The target is FliT from Shewanella, the flagella biosynthesis chaperone for FliD.

Target sequence: MVNEKQLDELNKELGILMDEILSLPVDDEKTEILVSNLQGMVSRRQNLLSMYLNEIKDKQLLNEQLLLSKKFEDTAKKIQQERQDLLSVLKKGKRQLNVYKSVDSNR

Starting nanobody, numbered sequentially along the chain: DVQLQESGGGLVQAGGSLRLSCAASGSDLSDDDVGWWRQAPGKEREFVARIISEKTTFLADSVKGRFTISIDSAENTLALQMNRLKPEDTAVYYCFAFSKGRYWGQGTQVTVSS

Backbone model:
């Protein structure tokens, strides 16, 4: 069915995007765009799944998709946390550099 | 915190098979995102296979139909069965776990001769 095919395709795209992100260093410039795309795909998948809740009569299939939702969400949260931690370190380092430049300029 | 140790690499002729194994400590592999990446000389590290919940697998297009990934949850080990090996599969293979952070093993060399 078309909607079932859309969910399967989105699961594959999410896996590929996660693998791409995990193949790059956390500080790679491409990570910001990829993480934004990942957040969008997770939301899109969740919306699509909620549309199918009344259509999925196979209890095993439904349980498998809900478990996969948890795993995708957990992985996305870990990726987001890595990025937030990096940005926090970069902001702290930039603040220290600005203090150094201010002292150096007064000389 | 998480330690990963690969084994099973070596030299094999094209068309042959190898089974890589990764023993983990400090994390339950069945709860994590776990998989295999590889790096050939002069190339960037590339995705090979990943497994979720012992059932859902992702394989790079270049290895589909030839490689199989699995978890032995009782032994807390990750395996990569590699069949019909090609010279292009020559690389250092890294076990990977994404738990609280990213963890990589030391790597095991796979060399496929023609």
């Amino acid at each position: 069915m078309v909607n079932e095919k859309q969910l399967d395709e989105l699961n594959k795209e999410l896996g590929i995007l996660m693998d791409e992100i995990l193949s790059l260093p956390v500080d790679d410039e491409k990570t910001e765009i990829l993480v934004s795309n990942l957040q969008g795909m997770v939301s899109r998948r969740q919306n699509l799944l909620s549309m199918y809740l009344n259509e999925i009569k196979d209890k095993q299939l439904l349980n498998e998709q809900l478990l996969l939702s948890k795993k995708f969400e957990d992985t996305a949260k870990k990726i987001q946390q890595e990025r937030q931690d990096l940005l926090s370190v970069l902001k702290k380092g930039k603040r220290q550099l600005n203090v150094y430049k201010s002292v150096d300029s007064n000389r | 915190d998480v330690q990963l140790q690969e084994s099973g690499g070596g030299l094999v002729q094209a068309g042959g098979s190898l089974r890589l194994s990764c023993a983990a400590s400090g994390s339950d592999l069945s709860d994590d995102d776990v998989g295999w990446w590889r790096q050939a000389p002069g190339k960037e590290r590339e995705f090979v296979a990943r497994i979720i919940s012992e059932k859902t697998t992702f394989l790079a297009d270049s290895v589909k139909g030839r490689f199989t990934i699995s978890i032995d949850s009782a032994e807390n080990t990750l395996a990569l069965q590699m069949n019909r090996l090609k010279p292009e599969d020559t690389a250092v293979y890294y076990c990977f776990a994404f738990s609280k952070g990213r963890y990589w093993g030391q790597g095991t060399q796979v060399t496929v001769s023609s």

All structures and binding outcomes here come from computational prediction, not from measurement.

## Design 1: D33->V and F98->L

The binder's D33, in CDR1, hydrogen-bonds to target T75 and forms a salt bridge with K78. Its F98, in CDR3, lies against target L22, K78, I79 and E82. Looking at D33->V with F98->L, the predicted binding verdict is strongly unfavorable. No reliable pose emerges, and either change could be responsible.

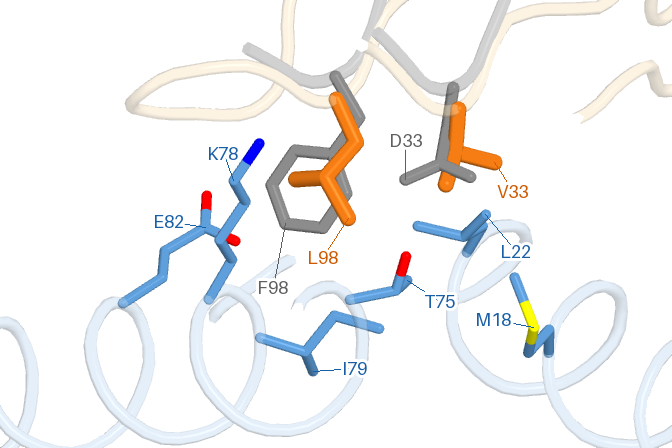
D33->V and F98->L near target L22, T75 and K78, with old side chains gray, new ones orange and target residues blue. Dashes in these pictures mark polar contacts in a single prediction; some don't hold up in repeat predictions, and the text doesn't count them.

## Design 2: F98->L

The binder's F98, which reaches between target L22 and I79, now changes alone. With F98->L, the binder is predicted to bind much less tightly. The model cannot place it with confidence, suggesting that the starting interface leans on the area this ring covers.

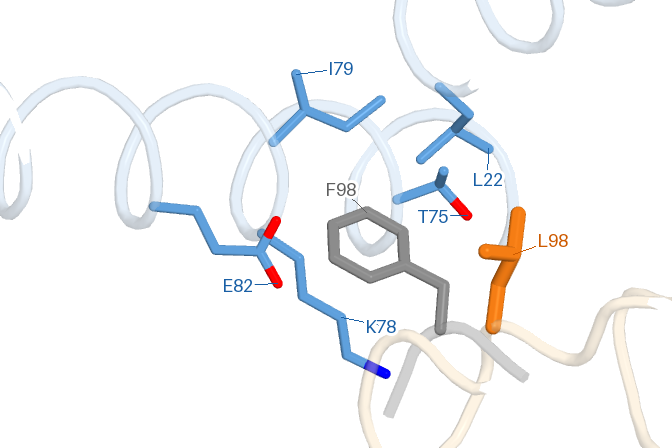
F98->L beside target L22, K78, I79 and E82.

## Design 3: D33->E and R102->Y

D33->E lengthens the binder's partner for target K78. The binder's R102, in CDR3, hydrogen-bonds to the backbone of target L22 and L24 and pairs with E82. In this variant, the modelled bond with the target is far weaker than in the incumbent. No dependable pose results. Tyrosine lacks arginine's charge, but glutamate's extra length may also matter.

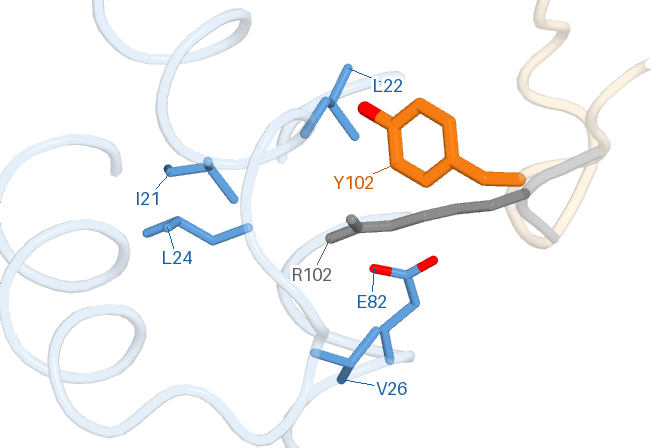
R102->Y laid onto the earlier pose, near target L22, L24 and E82.

## Design 4: F98->L and R102->I

The binder's F98 and R102 both touch target L22 and E82, and both become aliphatic. The computed verdict is strongly unfavorable, with no credible pose. Isoleucine cannot supply arginine's polar bonds, though F98->L alone already does comparable damage.

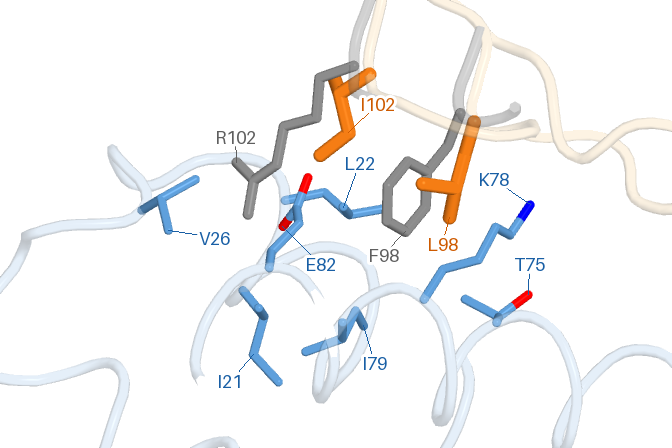
F98->L and R102->I laid onto the earlier pose, near target L22, I79 and E82.

## Design 5: S99->D

The binder's S99, in CDR3, only grazes target K78. With S99->D, the binder is predicted to hold less tightly. Aspartate also just brushes K78, forming no salt bridge, while binder R50 gains packing on target D19. These contacts do not explain the loss.

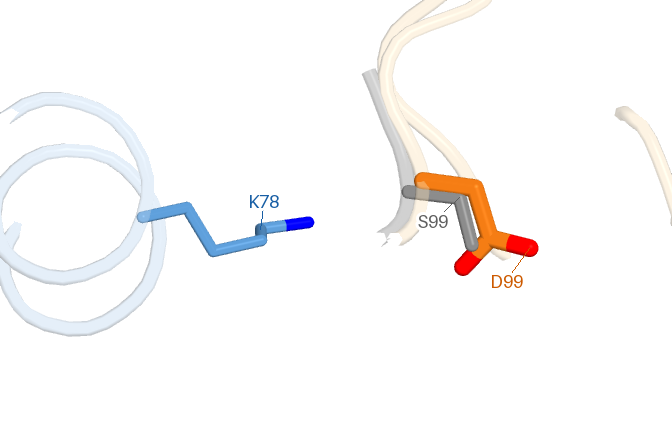
S99->D beside target K78.

## Design 6: R50->S and F96->H

The binder's R50, in CDR2, pairs with target D19 and hydrogen-bonds to the G15 backbone. Its F96, in CDR3, rests on target L22. The variant's predicted bond is far weaker than the incumbent's, and its placement is uncertain. A charge pair disappears and a hydrophobic contact turns more polar, but the effects cannot be separated.

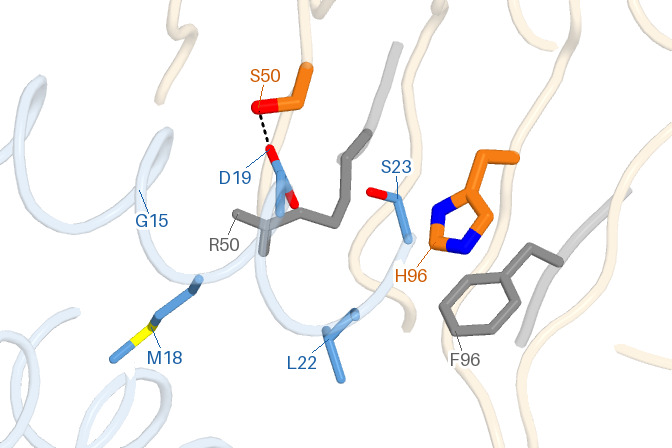
R50->S and F96->H near target G15, D19 and L22.

## Design 7: R102->P

Proline replaces binder R102, which links target E82 to the backbone at L22 and L24. The predicted verdict is strongly unfavorable, and no trustworthy pose is found. Proline donates no hydrogen bonds and may also distort CDR3.

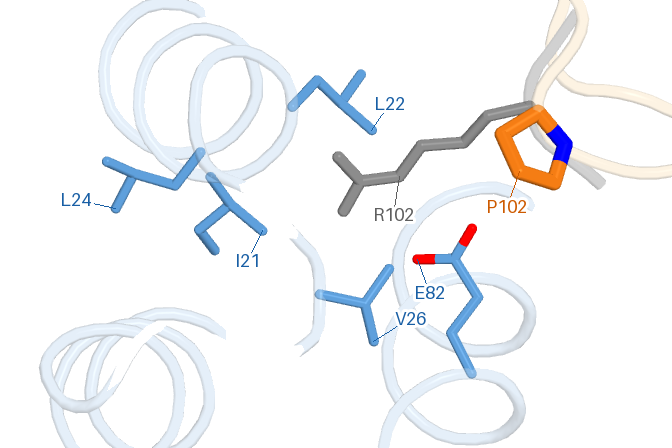
R102->P laid onto the earlier pose, near target L22, L24 and E82.

## Design 8: F98->M

A flexible chain replaces the binder's ring against target L22, K78 and I79. With F98->M, modelled binding is much looser, with no settled pose. As with leucine, hydrophobicity alone seems insufficient here in the starting interface.

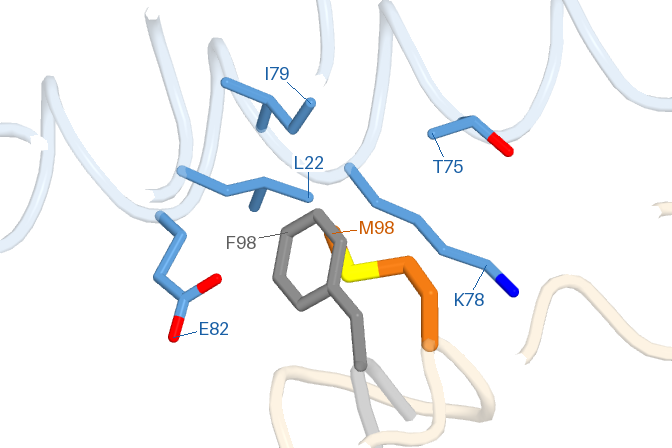
F98->M beside target L22, K78 and I79.

## Design 9: R102->H

Histidine takes over from binder R102, beside target L22, L24 and E82. The computed bond is far weaker than the incumbent's, and the pose is unresolved. Shorter and mostly neutral, histidine probably cannot bridge the backbone and the acid as arginine does.

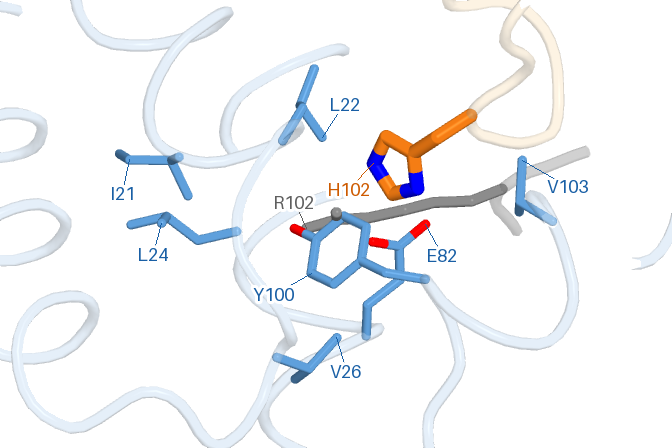
R102->H near target L22, L24 and E82.

## Design 10: D33->Y

A large aromatic replaces binder D33, the partner of target T75 and K78. Looking at D33->Y, the predicted verdict is favorable, and this design becomes the incumbent.

The pose shifts. Y33 lies against target M18, L22 and T75 and hydrogen-bonds to D19 and the G15 backbone. Binder S53 gains a hydrogen bond to target E64, while framework W37 loses its contacts with target L22 and S23. A ring with a polar tip likely suits this acid-edged hydrophobic patch well enough to outweigh the lost salt bridge.

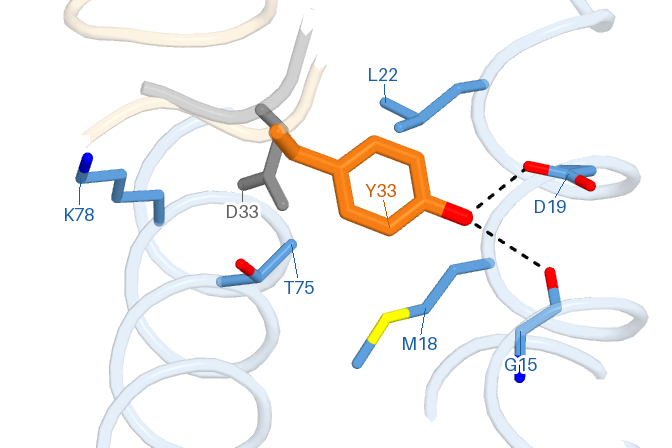
D33->Y among target G15, M18, D19, L22 and T75.

## Design 11: I52->R and T56->I

In the binder's CDR2, I52 contacts target L68 and K71, while T56 hydrogen-bonds to E64 and touches L68. With both changes, the binder is expected to bind much less tightly. No convincing pose remains. Arginine may sit poorly on a hydrophobic surface next to a lysine, though the isoleucine's share is unknown.

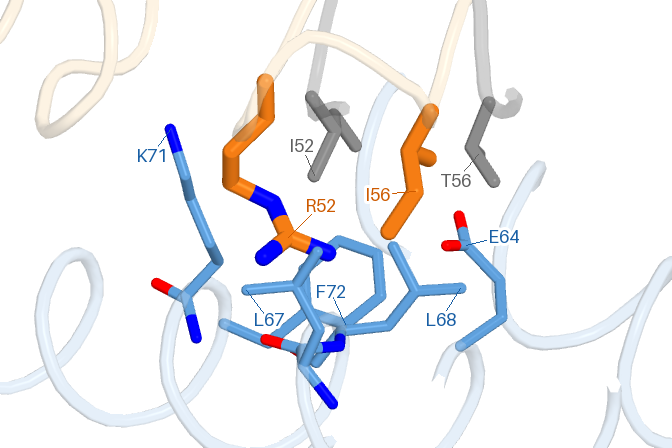
I52->R and T56->I laid onto the earlier pose, near target E64, L68 and K71.

## Design 12: S53->T

The binder's S53, in CDR2, hydrogen-bonds to target E64 and touches L67. In the S53->T variant, the predicted bond is stronger than in the incumbent, so T53 joins Y33. Threonine keeps the hydrogen bond and also reaches target L68. Its methyl group probably adds packing at no cost to the polar contact.

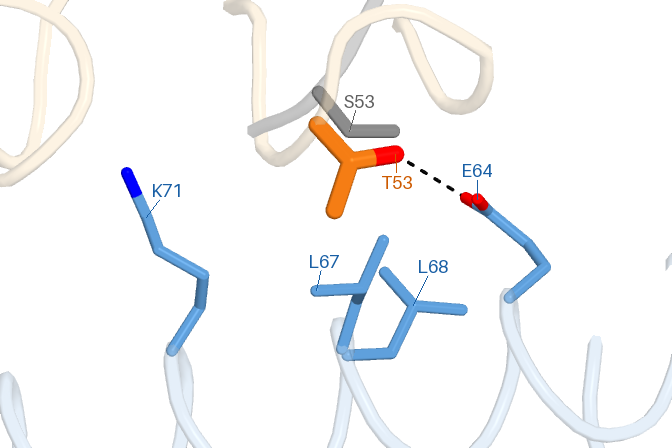
S53->T beside target E64, L67 and L68.

## Design 13: Y33->R

The binder's Y33 covers target M18, L22 and T75 and bonds to G15 and D19. For Y33->R, the computed verdict is strongly unfavorable. The binder moves, leaving R33 against target P25 and V26, and binder D32 and I52 lose their backbone hydrogen bonds to target K71. A charge complementary to D19 apparently cannot substitute for the ring.

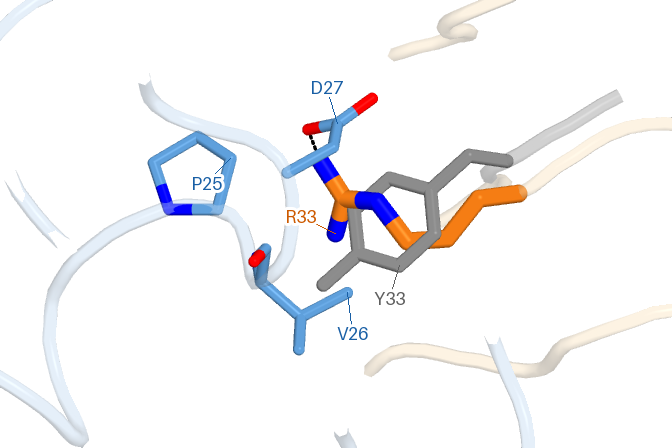
Y33->R near target P25, V26 and D27, with the old binder laid onto the new pose.

## Design 14: K100->H

The binder's K100, in CDR3, has no persistent contact with the target. With K100->H, the binder is predicted to bind about as tightly, and the change is not kept. Histidine makes no lasting contact either, which likely explains the indifference.

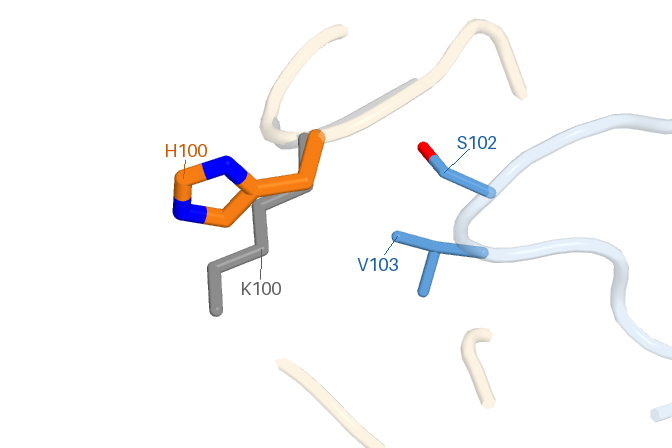
K100->H with target S102 and V103.

## Design 15: Y33->V

A small hydrophobic side chain replaces binder Y33 on the patch around target M18, D19 and L22. The modelled bond is far weaker than the incumbent's. V33 still touches target M18 and T75 but loses L22 and the hydrogen bonds to G15 and D19. Tyrosine's reach and hydroxyl both plausibly matter.

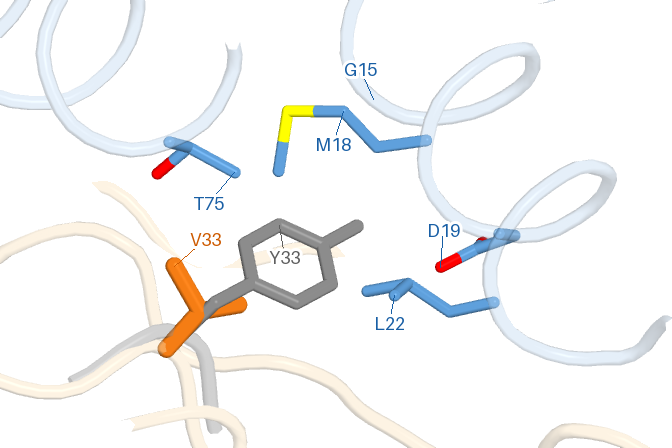
V33 in place of Y33, near target M18, D19, L22 and T75.

## Design 16: I52->F and F98->L

The binder's I52 touches target L68, K71 and F72, and its F98 touches L22, T75, K78, I79 and E82. Looking at the pair, the predicted verdict is favorable, and both enter the incumbent.

F52 extends to target G15 and M18, while L98 keeps only L22 and K78. Binder D32 gains a salt bridge to target K78 and W37 regains its bond to S23, although Y33 loses G15 and M18. Broader CDR2 packing may offset the smaller CDR3 footprint, but neither change is isolated here. F98->L was very costly in the starting design, so its effect appears to depend on the surrounding residues.

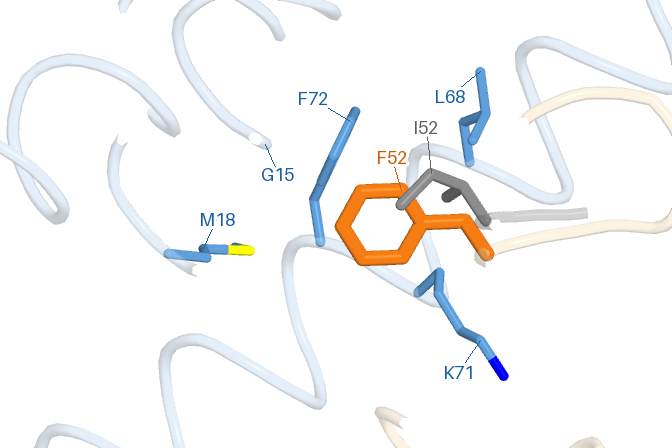
I52->F among target G15, M18, L68, K71 and F72.

## Design 17: R50->S and F52->I

The binder's R50 touches target G15 and pairs with D19, while F52 spans the surface from G15 to F72. With both changes, predicted binding is about as tight, and the incumbent stays.

S50 hydrogen-bonds to target D19, and I52 retains only K71 and F72. Binder T53 and T56 lose their bonds to target E64, but Y33 regains M18 and W37 gains packing on D19 and L22. This redistribution may balance the losses, and it suggests that neither R50 nor F52 is indispensable.

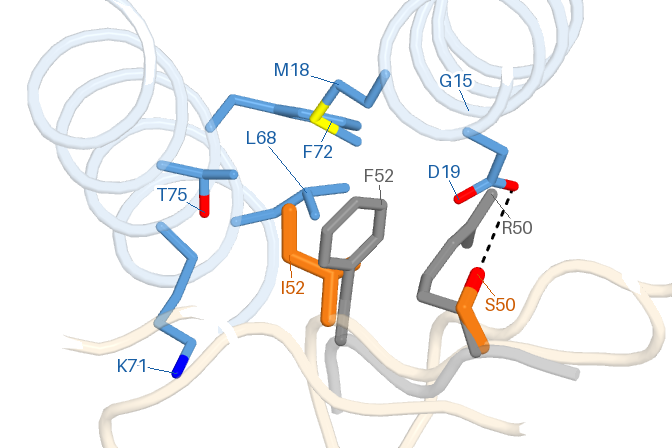
R50->S and F52->I near target G15, D19, K71 and F72.

## Design 18: T56->F

The binder's T56 hydrogen-bonds to target E64 and rests on L68. In the T56->F variant, the computed bond is about as strong as in the incumbent, which keeps T56. The ring touches target N11, K12, L68 and F72, seemingly an even trade for the hydrogen bond.

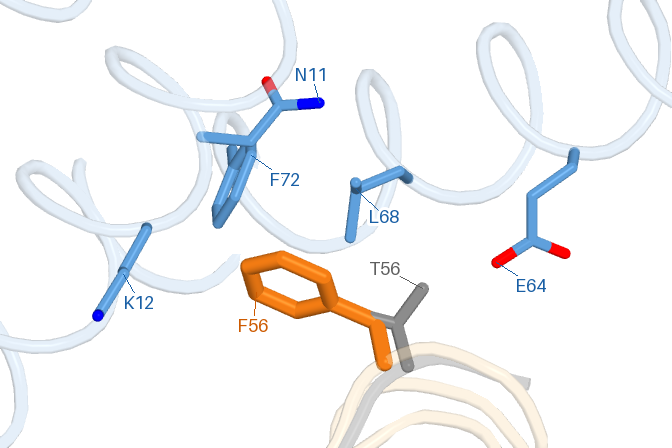
T56->F near target N11, K12, E64, L68 and F72.

## Design 19: F96->G and R102->T

The binder's F96 rests on target L22. Its R102 bonds to the backbone of target I21, L22 and L24, touches V26 and pairs with E82. The predicted verdict is strongly unfavorable, with no reliable pose. Both changes strip contacts around L22, so either could account for it.

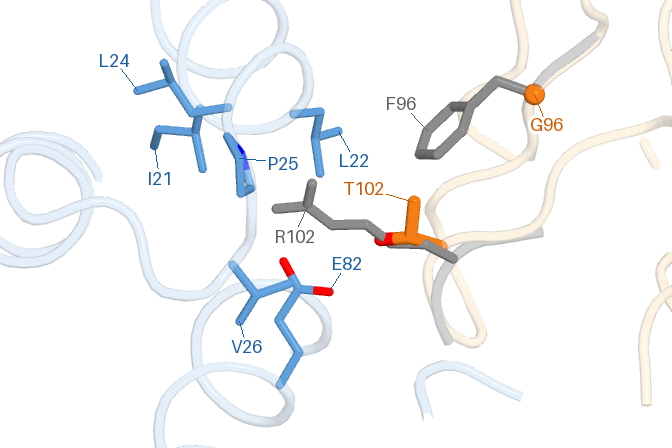
F96->G and R102->T laid onto the earlier pose, near target L22, L24 and E82.

## What the target wants

The best overall is design 16, which carries D33->Y, I52->F, S53->T and F98->L. It is predicted to bind far better than the starting nanobody, with a confidently modelled interface.

Final sequence: DVQLQESGGGLVQAGGSLRLSCAASGSDLSDDYVGWWRQAPGKEREFVARIFTEKTTFLADSVKGRFTISIDSAENTLALQMNRLKPEDTAVYYCFALSKGRYWGQGTQVTVSS

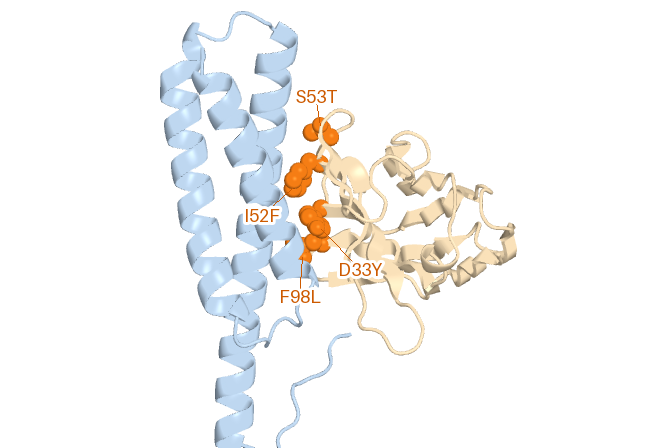
The final complex, with the target pale blue, the binder pale orange and the changed side chains as orange spheres.

The predictions favor hydrophobic cover for target L22, supplied by binder Y33, F96 and L98, with polar bonds around it. Position 33 does best as tyrosine, which combines that packing with a hydrogen bond to target D19. Position 102 favors arginine, tying target E82 to the backbone of I21, L22 and L24. Every design replacing it fares far worse, including those that change nothing else.

In CDR2, the predictions favor a hydrophobic residue at 52 against target K71 and F72, and threonine at 53 beside E64. Position 50 engages target D19 as arginine, or as serine when paired with I52. Positions 56 and 100 tolerate phenylalanine and histidine, respectively, without gain.

The predictions argue against valine or arginine at 33 and aspartate at 99. Arginine at 52 and the loss of F96 are suspect, though seen only alongside other changes. Shrinking F98 is costly in the starting interface and is accepted only in designs that also carry Y33 and T53.